A binder for this site on the probable molybdenum cofactor guanylyltransferase from a Marinimicrobia bacterium faces a mixed surface. Nonpolar side chains lie among charged and polar groups, across both helices and loops, so the binder must cover the former without leaving the latter short of partners.

Target: MINASAYILIGGQSQRFGSQKWKVQIDGKPVLDHLWEKCSDFGSRWVVGKDQPIELDKPFIADKLILRAPFNGLYTALHHTQSEWNLILSCDLPLLTTTVIEQLWRNKHNNSYGVIPKTRKGLEPLAGFYNRRLISLLNSALENEDYNLQTLIENENFTIVTMDSDKDAFFNMNTPDDYETVVSLKTRSS

Starting minibinder, 65 residues: MTFDEALAEFKEVVKLVQPGIATEADFERYRELVKLLKELGKAEYGMTTDEAYQAMWNVLFEVAS

Folding the sequences together gives this model.
Amino acid sequence: MINASAYILIGGQSQRFGSQKWKVQIDGKPVLDHLWEKCSDFGSRWVVGKDQPIELDKPFIADKLILRAPFNGLYTALHHTQSEWNLILSCDLPLLTTTVIEQLWRNKHNNSYGVIPKTRKGLEPLAGFYNRRLISLLNSALENEDYNLQTLIENENFTIVTMDSDKDAFFNMNTPDDYETVVSLKTRSS
Amino acid sequence: MTFDEALAEFKEVVKLVQPGIATEADFERYRELVKLLKELGKAEYGMTTDEAYQAMWNVLFEVAS
């Protein structure tokens, strides 16, 4: 049991995937369902997106802002949550593992705003834990129209966890070329 | 081969591209079709890469449903 809430973002950062990529099947199961099951040990789990899909069978929250950025999903989750610690997870990362989630959880630090993984590709803000205390900084960022999560994480008290050995778990699925790579990586781990 | 013909074949190949089922030939054909769809979409319809990708994503969404 992880004493936290999980928020799974289905809109993603880019419009290239469209709002339906969460239902793309890998090994006979939608991406969202893969990620949902990996969060089964959380106190609560929510799907966050622009509009609730008709076929969605999971608890849903609509994005609070009109802007199209990762900031919106994080902002929405932290304004909704009843939990001190919250996982923010994007459907762009279909291969994320419970091992990664558990590593991030073990590295939480009471004085930090969050626990963010870093790979050779950089920070992964949409696969991290965030403390609810971050709300005040998000409100200030919104007022200043400063929506860059990368900069926020670099300049504020965040715990950064290097996870180079888990790089495949952070493979980002943006294009149809990436879908083939995801299937190939899943085949090798099976 | 036309864009529409390539897209129809893409729909069939996507059904085969699954973990533990896909052959190396299936992966090779998938990669070929993704490249071909970008080229044909641009040539026949003036598509950008993003527009061709959206057509492919729409197929992936349909096969999933």
């Amino acid at each position: 049991m992880i004493n936290a809430s999980a928020y799974i973002l289905i809109g993603g950062q880019s419009q290239r995937f469209g709002s339906q990529k969460w239902k793309v099947q890998i090994d006979g199961k939608p991406v969202l369902d893969h990620l949902w099951e990996k969060c089964s040990d959380f106190g609560s789990r929510w799907v966050v997106g622009k509009d609730q899909p008709i076929e969605l069978d999971k608890p849903f929250i609509a994005d609070k802002l009109i802007l199209r950025a990762p900031f919106n999903g994080l902002y929405t989750a932290l304004h909704h949550t009843q939990s001190e610690w919250n996982l923010i997870l994007s459907c762009d990362l279909p291969l994320l593992t419970t091992t990664v989630i558990e590593q991030l959880w073990r590295n939480k630090h009471n004085n930090s705003y969050g626990v963010i993984p870093k790979t050779r590709k950089g920070l992964e803000p949409l696969a991290g834990f965030y403390n609810r205390r971050l709300i005040s900084l998000l409100n200030s960022a919104l007022e200043n129209e400063d929506y860059n999560l990368q900069t926020l994480i670099e300049n504020e008290n965040f715990t950064i966890v290097t996870m180079d050995s888990d790089k495949d778990a952070f493979f980002n699925m943006n294009t149809p070329d990436d879908y083939e790579t995801v299937v190939s990586l899943k085949t090798r781990s099976s | 081969m036309t864009f529409d013909e390539a897209l129809a074949e893409f729909k069939e190949v996507v059904k085969l591209v699954q973990p533990g089922i896909a052959t190396e030939a299936d992966f090779e054909r998938y990669r070929e079709l993704v490249k071909l769809l970008k080229e044909l979409g641009k040539a026949e319809y003036g598509m950008t890469t993003d527009e061709a990708y959206q057509a492919m994503w729409n197929v992936l969404f349909e096969v999933a449903s």

Every structure and outcome here is computed, and none is measured in a laboratory. Each mutant is compared with its parent, the best design so far. Residues belong to the binder unless assigned to the target.

## Mutant 1

Does Q18Y+V34R make this a better binder?

Prediction: No, a far worse one. Gln18 in helix 1 only grazes target Val183, and Val34 in helix 2 skirts target Pro176 and Asp177. The mutant cannot be placed reliably, so contacts cannot explain the loss. The parent stays.

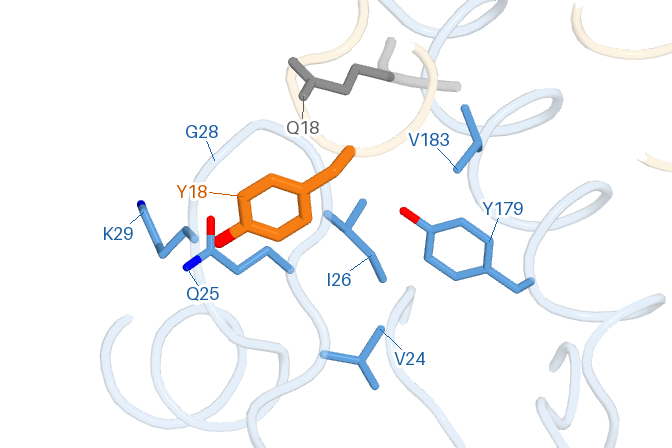
Q18Y laid onto the parent's pose, with the old side chain gray, the new one orange and target residues, including Tyr179 and Val183, blue. Throughout, dashed lines are the polar contacts of just the one model drawn; the text counts only contacts that most of the models share.

## Mutant 2

Does Y30R+Y53Q leave binding unchanged?

Prediction: No, modelled binding drops sharply. In helix 2, Arg30 keeps the tyrosine's hydrogen bond to the target Pro176 backbone but loses its packing against target Pro176, Tyr179 and Glu180. In helix 3, Gln53 loses the hydrogen bond to target Asp177. Lost ring packing may matter, though neither mutation is isolated. Both are dropped.

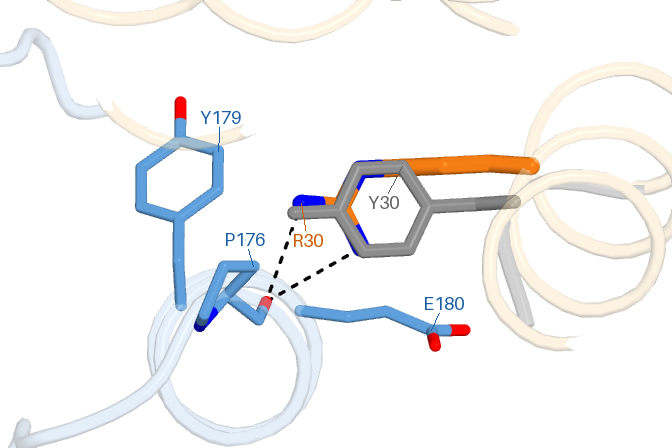
Y30R beside target Pro176, Tyr179 and Glu180.

## Mutant 3

How does P19S+A64N compare with the parent in predicted affinity?

Prediction: It matches the parent closely. Loop residue Pro19 rests against target Asp27, Val183 and Lys186, and Ala64 in helix 3 against target Val24 and Gln25. Their replacements hardly reach the target, but new contacts from Val17 and Gln18 may compensate. The parent stays.

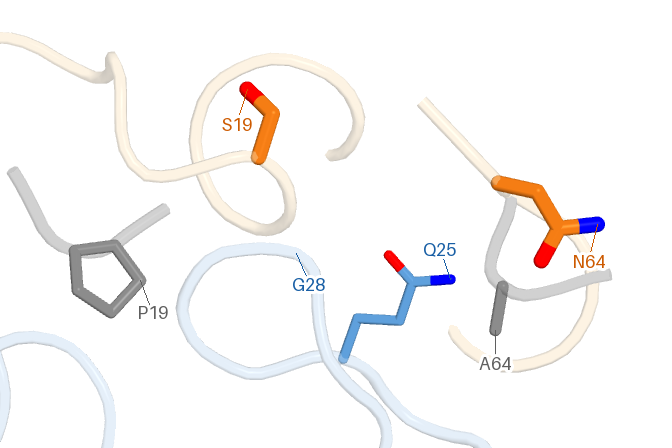
P19S+A64N near target Gln25 and Gly28, with the parent laid onto the new pose.

## Mutant 4

What does Q18L+F61K do to the modelled strength of the complex?

Prediction: It weakens it greatly. Leu18 gains packing against target Gln25 and Tyr179, while Pro19 loses its contacts. In helix 3, Phe61 covers target Gln20, Lys21 and Val24, whereas Lys61 reaches only the first. A positive charge may be unwelcome near that target lysine. Neither mutation is kept.

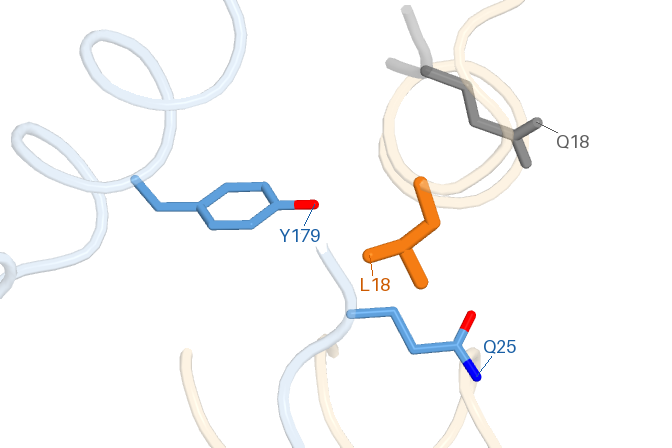
Q18L near target Gln25 and Tyr179, with the parent laid onto the new pose.

## Mutant 5

How does F27N+Y53L affect recognition of the target?

Prediction: Recognition suffers badly. Phe27 in helix 2 spans target Glu180, Val183 and Ser184, but the smaller Asn27 meets only the glutamate. Leu53 packs against target Phe17 and Pro176, with no hydroxyl to offer target Asp177. Both losses plausibly contribute, and the parent stays.

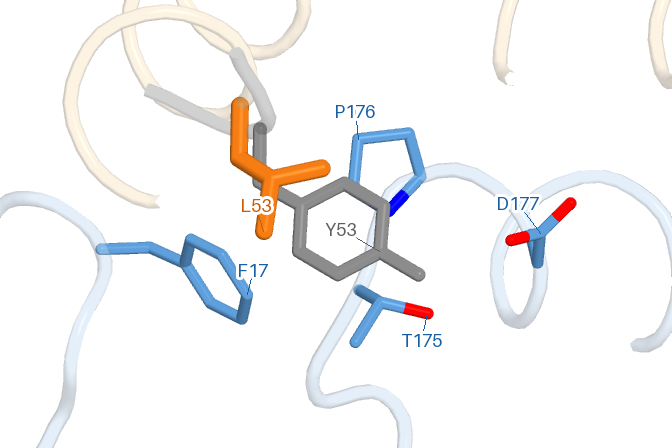
Y53L among target Phe17, Thr175, Pro176 and Asp177.

## Mutant 6

Does Q18L+P19V make this a better binder?

Prediction: No, a worse one. Leu18 only brushes target Gln25 and Tyr179, and Val19 holds none of the proline's contacts. Tyr30 also loses target Tyr179. Since mutant 3 tolerates removing the proline, the trouble may be packing lost without compensation. Both mutations are dropped.

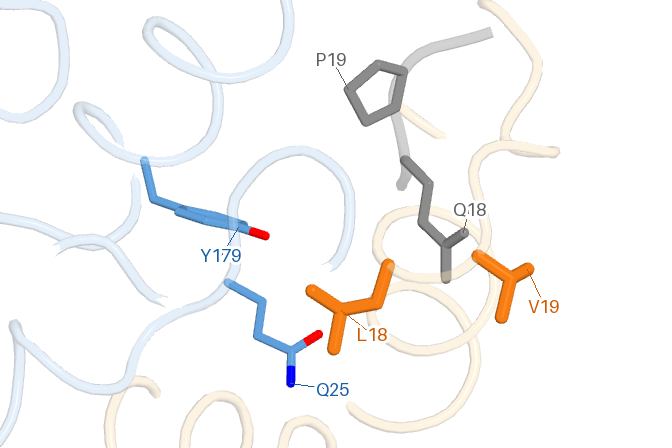
Q18L+P19V near target Gln25 and Tyr179, with the parent laid onto the new pose.

## Mutant 7

Does V17R+F27L leave binding unchanged?

Prediction: No, computed binding falls steeply. Arg17 in helix 1 keeps the valine's contact with target Val183, adding a salt bridge to target Glu180 and a hydrogen bond to target Ser184. However, Leu27 scarcely meets the helix that Phe27 covers, and Pro19 disengages. The polar gains apparently cannot replace that packing. The parent stays.

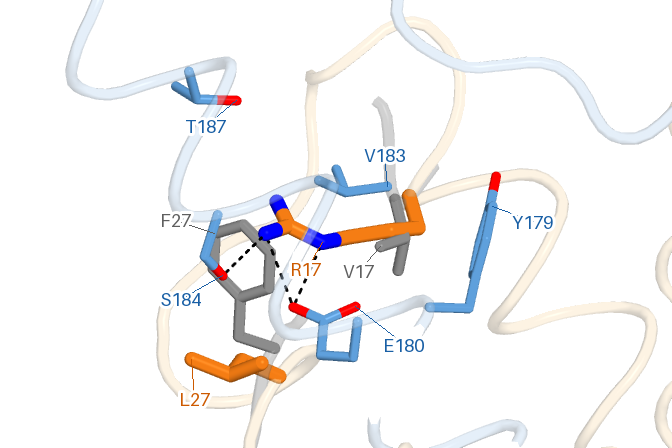
V17R+F27L beside target Glu180, Val183 and Ser184.

## Mutant 8

How does V17L+A43K compare with the parent in expected affinity?

Prediction: The two are about level. Leu17 exchanges target Val183 for target Tyr179, perhaps an even trade of nonpolar contact. Position 43 in helix 2 has no lasting target contact with either side chain. Neither mutation is carried forward.

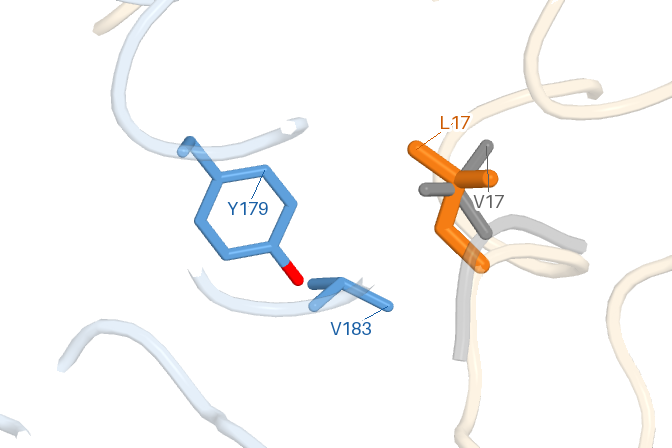
V17L with target Tyr179 and Val183.

## Mutant 9

What does Y53Q+F61G do to the modelled strength of the complex?

Prediction: It strengthens it, and this mutant becomes the parent. The local contacts do not explain why: Gln53 retains target Thr175 and Pro176 but loses a hydrogen bond, and Gly61 gives up the ring's packing. The benefit may arise elsewhere, as the Gly20 backbone hydrogen bonds to target Thr187 and Lys38 forms a salt bridge with target Asp177.

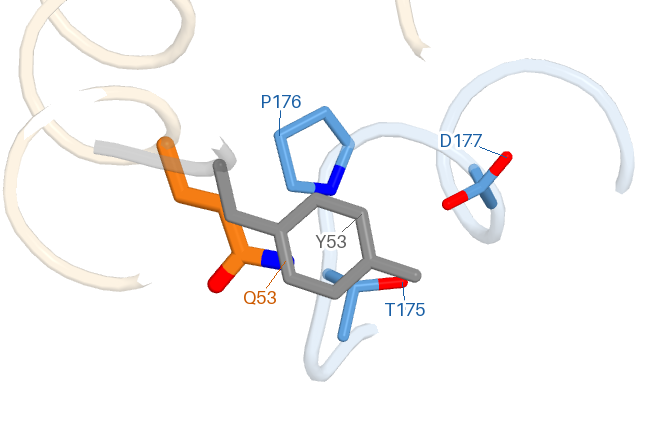
Y53Q beside target Thr175, Pro176 and Asp177.

## Mutant 10

How does P19L+W57S affect recognition of the target?

Prediction: Recognition suffers severely. Trp57 in helix 3 lies against target Lys21, Val24 and the stretch from Met173 to Pro176. Ser57 reaches only target Phe17, Leu19 loses the proline's contacts, and the binder shifts. Serine is probably too small to fill the indole's place. The parent stays.

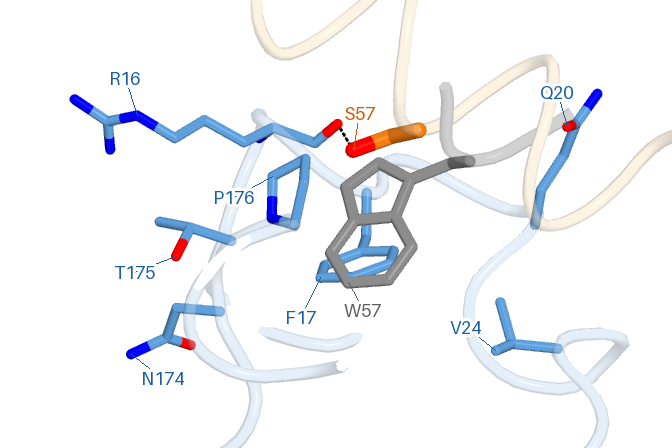
W57S among target Phe17, Val24, Asn174 and Pro176.

## Mutant 11

Does Q18M+Q53Y make this a better binder?

Prediction: Yes, it does. Gln18 hydrogen bonds to target Asp27 and Tyr179, whereas Met18 packs against target Val24 and Gln25 and bonds backbone to backbone with target Gly28. The restored Tyr53 adds contact with target Phe17, as do Asp50 and Trp57. Fuller coverage of nonpolar loop residues may explain the gain. Both mutations are carried forward.

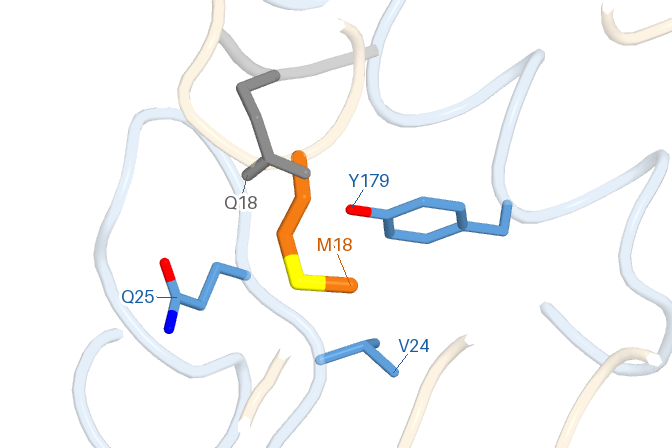
Q18M near target Val24, Gln25 and Tyr179, with the parent laid onto the new pose.

## Mutant 12

Does V34Y+W57V leave binding unchanged?

Prediction: No, expected binding goes far down. No reliable pose emerges, so the new contacts are unknown. Valine can neither match the breadth of Trp57 nor supply its side-chain hydrogen bond to the target Asn174 backbone, though added bulk at position 34 could also hurt. The parent stays.

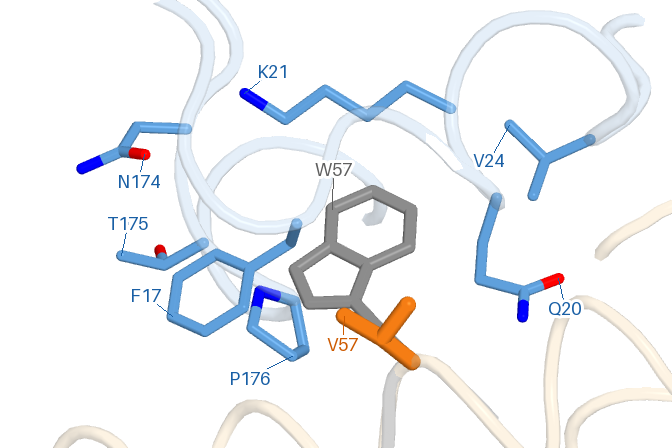
W57V laid onto the parent's pose, near target Phe17, Asn174 and Pro176.

## Mutant 13

How does R31K+L60V compare with the parent in predicted affinity?

Prediction: It falls far short. Lys31 in helix 2 still touches target Glu180 but loses the arginine's salt bridge. In helix 3, Val60 meets target Val24 where leucine reaches target Tyr179. Both swaps preserve chemical class, which suggests that reach and shape matter. Neither is kept.

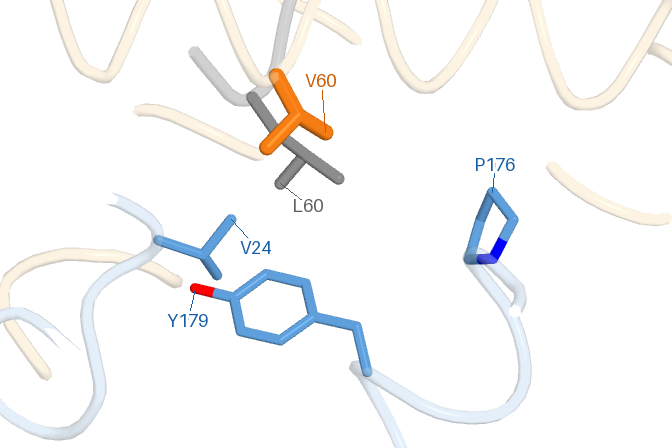
L60V among target Val24, Pro176 and Tyr179.

## Mutant 14

What does W57T+A64V do to the computed strength of the complex?

Prediction: It weakens it greatly. Thr57 merely grazes target Lys21 and Val24, giving up the tryptophan's broad packing and hydrogen bond. Val64 loses the alanine's contact with target Lys23. The missing indole is a likely cause, though it is not isolated. The parent stays.

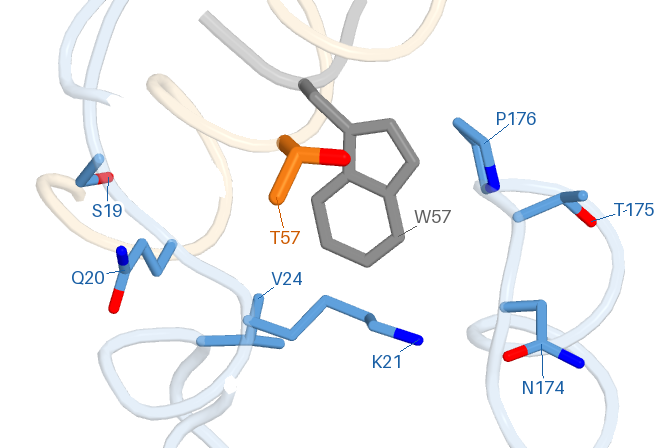
W57T near target Lys21, Val24 and Asn174.

## Mutant 15

How does M18N+G61S affect recognition of the target?

Prediction: Recognition suffers. Asn18 hydrogen bonds to target Asp27, Gly28 and Tyr179 but lacks the methionine's packing against target Val24 and Gln25. Ser61, like glycine, makes only glancing contact. The added bonds may not repay the cost of taking an amide out of water. Both mutations are dropped.

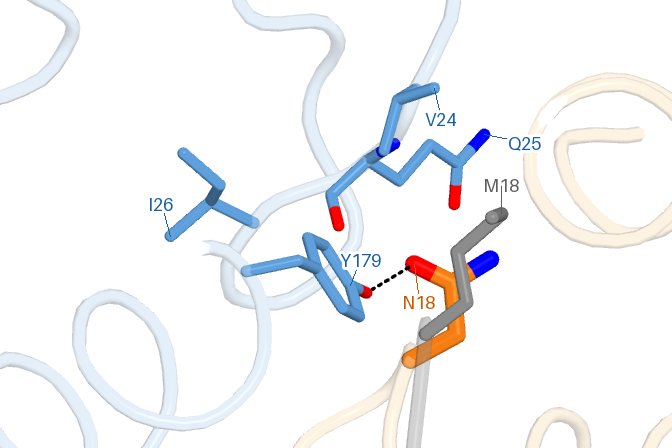
M18N beside target Val24, Gln25 and Tyr179.

## Mutant 16

Does V17L+G61F make this a better binder?

Prediction: Yes, it does. Leu17 trades target Val183 for target Tyr179, and Phe61 again covers target Gln20, Lys21 and Val24, which glycine leaves largely bare. Tyr53 also regains its hydrogen bond to target Asp177. Given mutants 8 and 9, the value of these larger side chains probably depends on their neighbours. Both are kept.

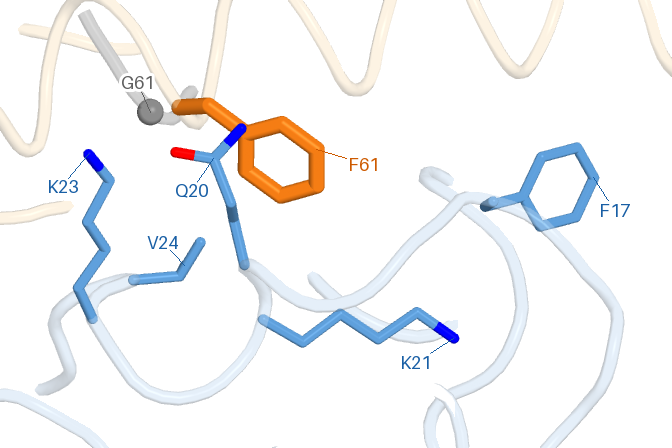
G61F beside target Gln20, Lys21 and Val24.

## What the target wants

Mutant 16 is the best design overall and is predicted to bind far better than the start. With Tyr53 and Phe61 restored, its net change is just V17L+Q18M.

Final sequence: MTFDEALAEFKEVVKLLMPGIATEADFERYRELVKLLKELGKAEYGMTTDEAYQAMWNVLFEVAS

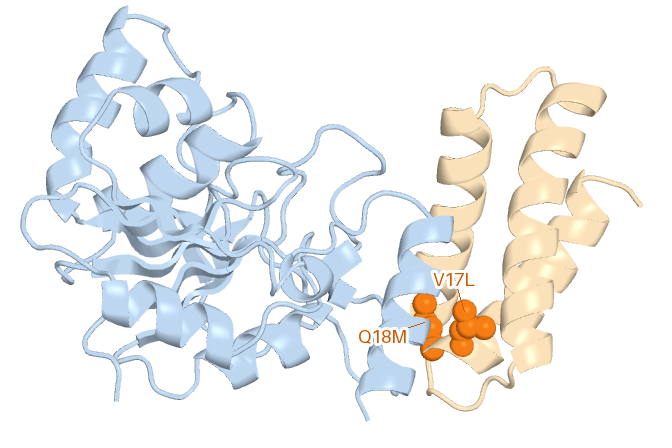
The final complex, with the target pale blue, the binder pale orange and the V17L+Q18M side chains as orange spheres.

The predictions favor tryptophan at 57, lying across the target's loops and hydrogen bonding to the target Asn174 backbone. Along the target helix that begins at its Pro176, they favor aromatic Phe27 and Tyr30, Arg31 for the salt bridge to target Glu180, and Leu60 against target Tyr179. They also favor nonpolar Leu17 together with flexible Met18, although both mutants with leucine at 18 fare worse. Tyr53 and Phe61 suit the final design but can be replaced together in one setting.

Because every mutant changes two positions, these individual roles remain inferences. The predictions argue against small residues at 57, bulky ones at 34, lysine at 61, shorter side chains at 31 and 60, and giving up the rings at 27 and 30, even when polar contacts survive or new ones form.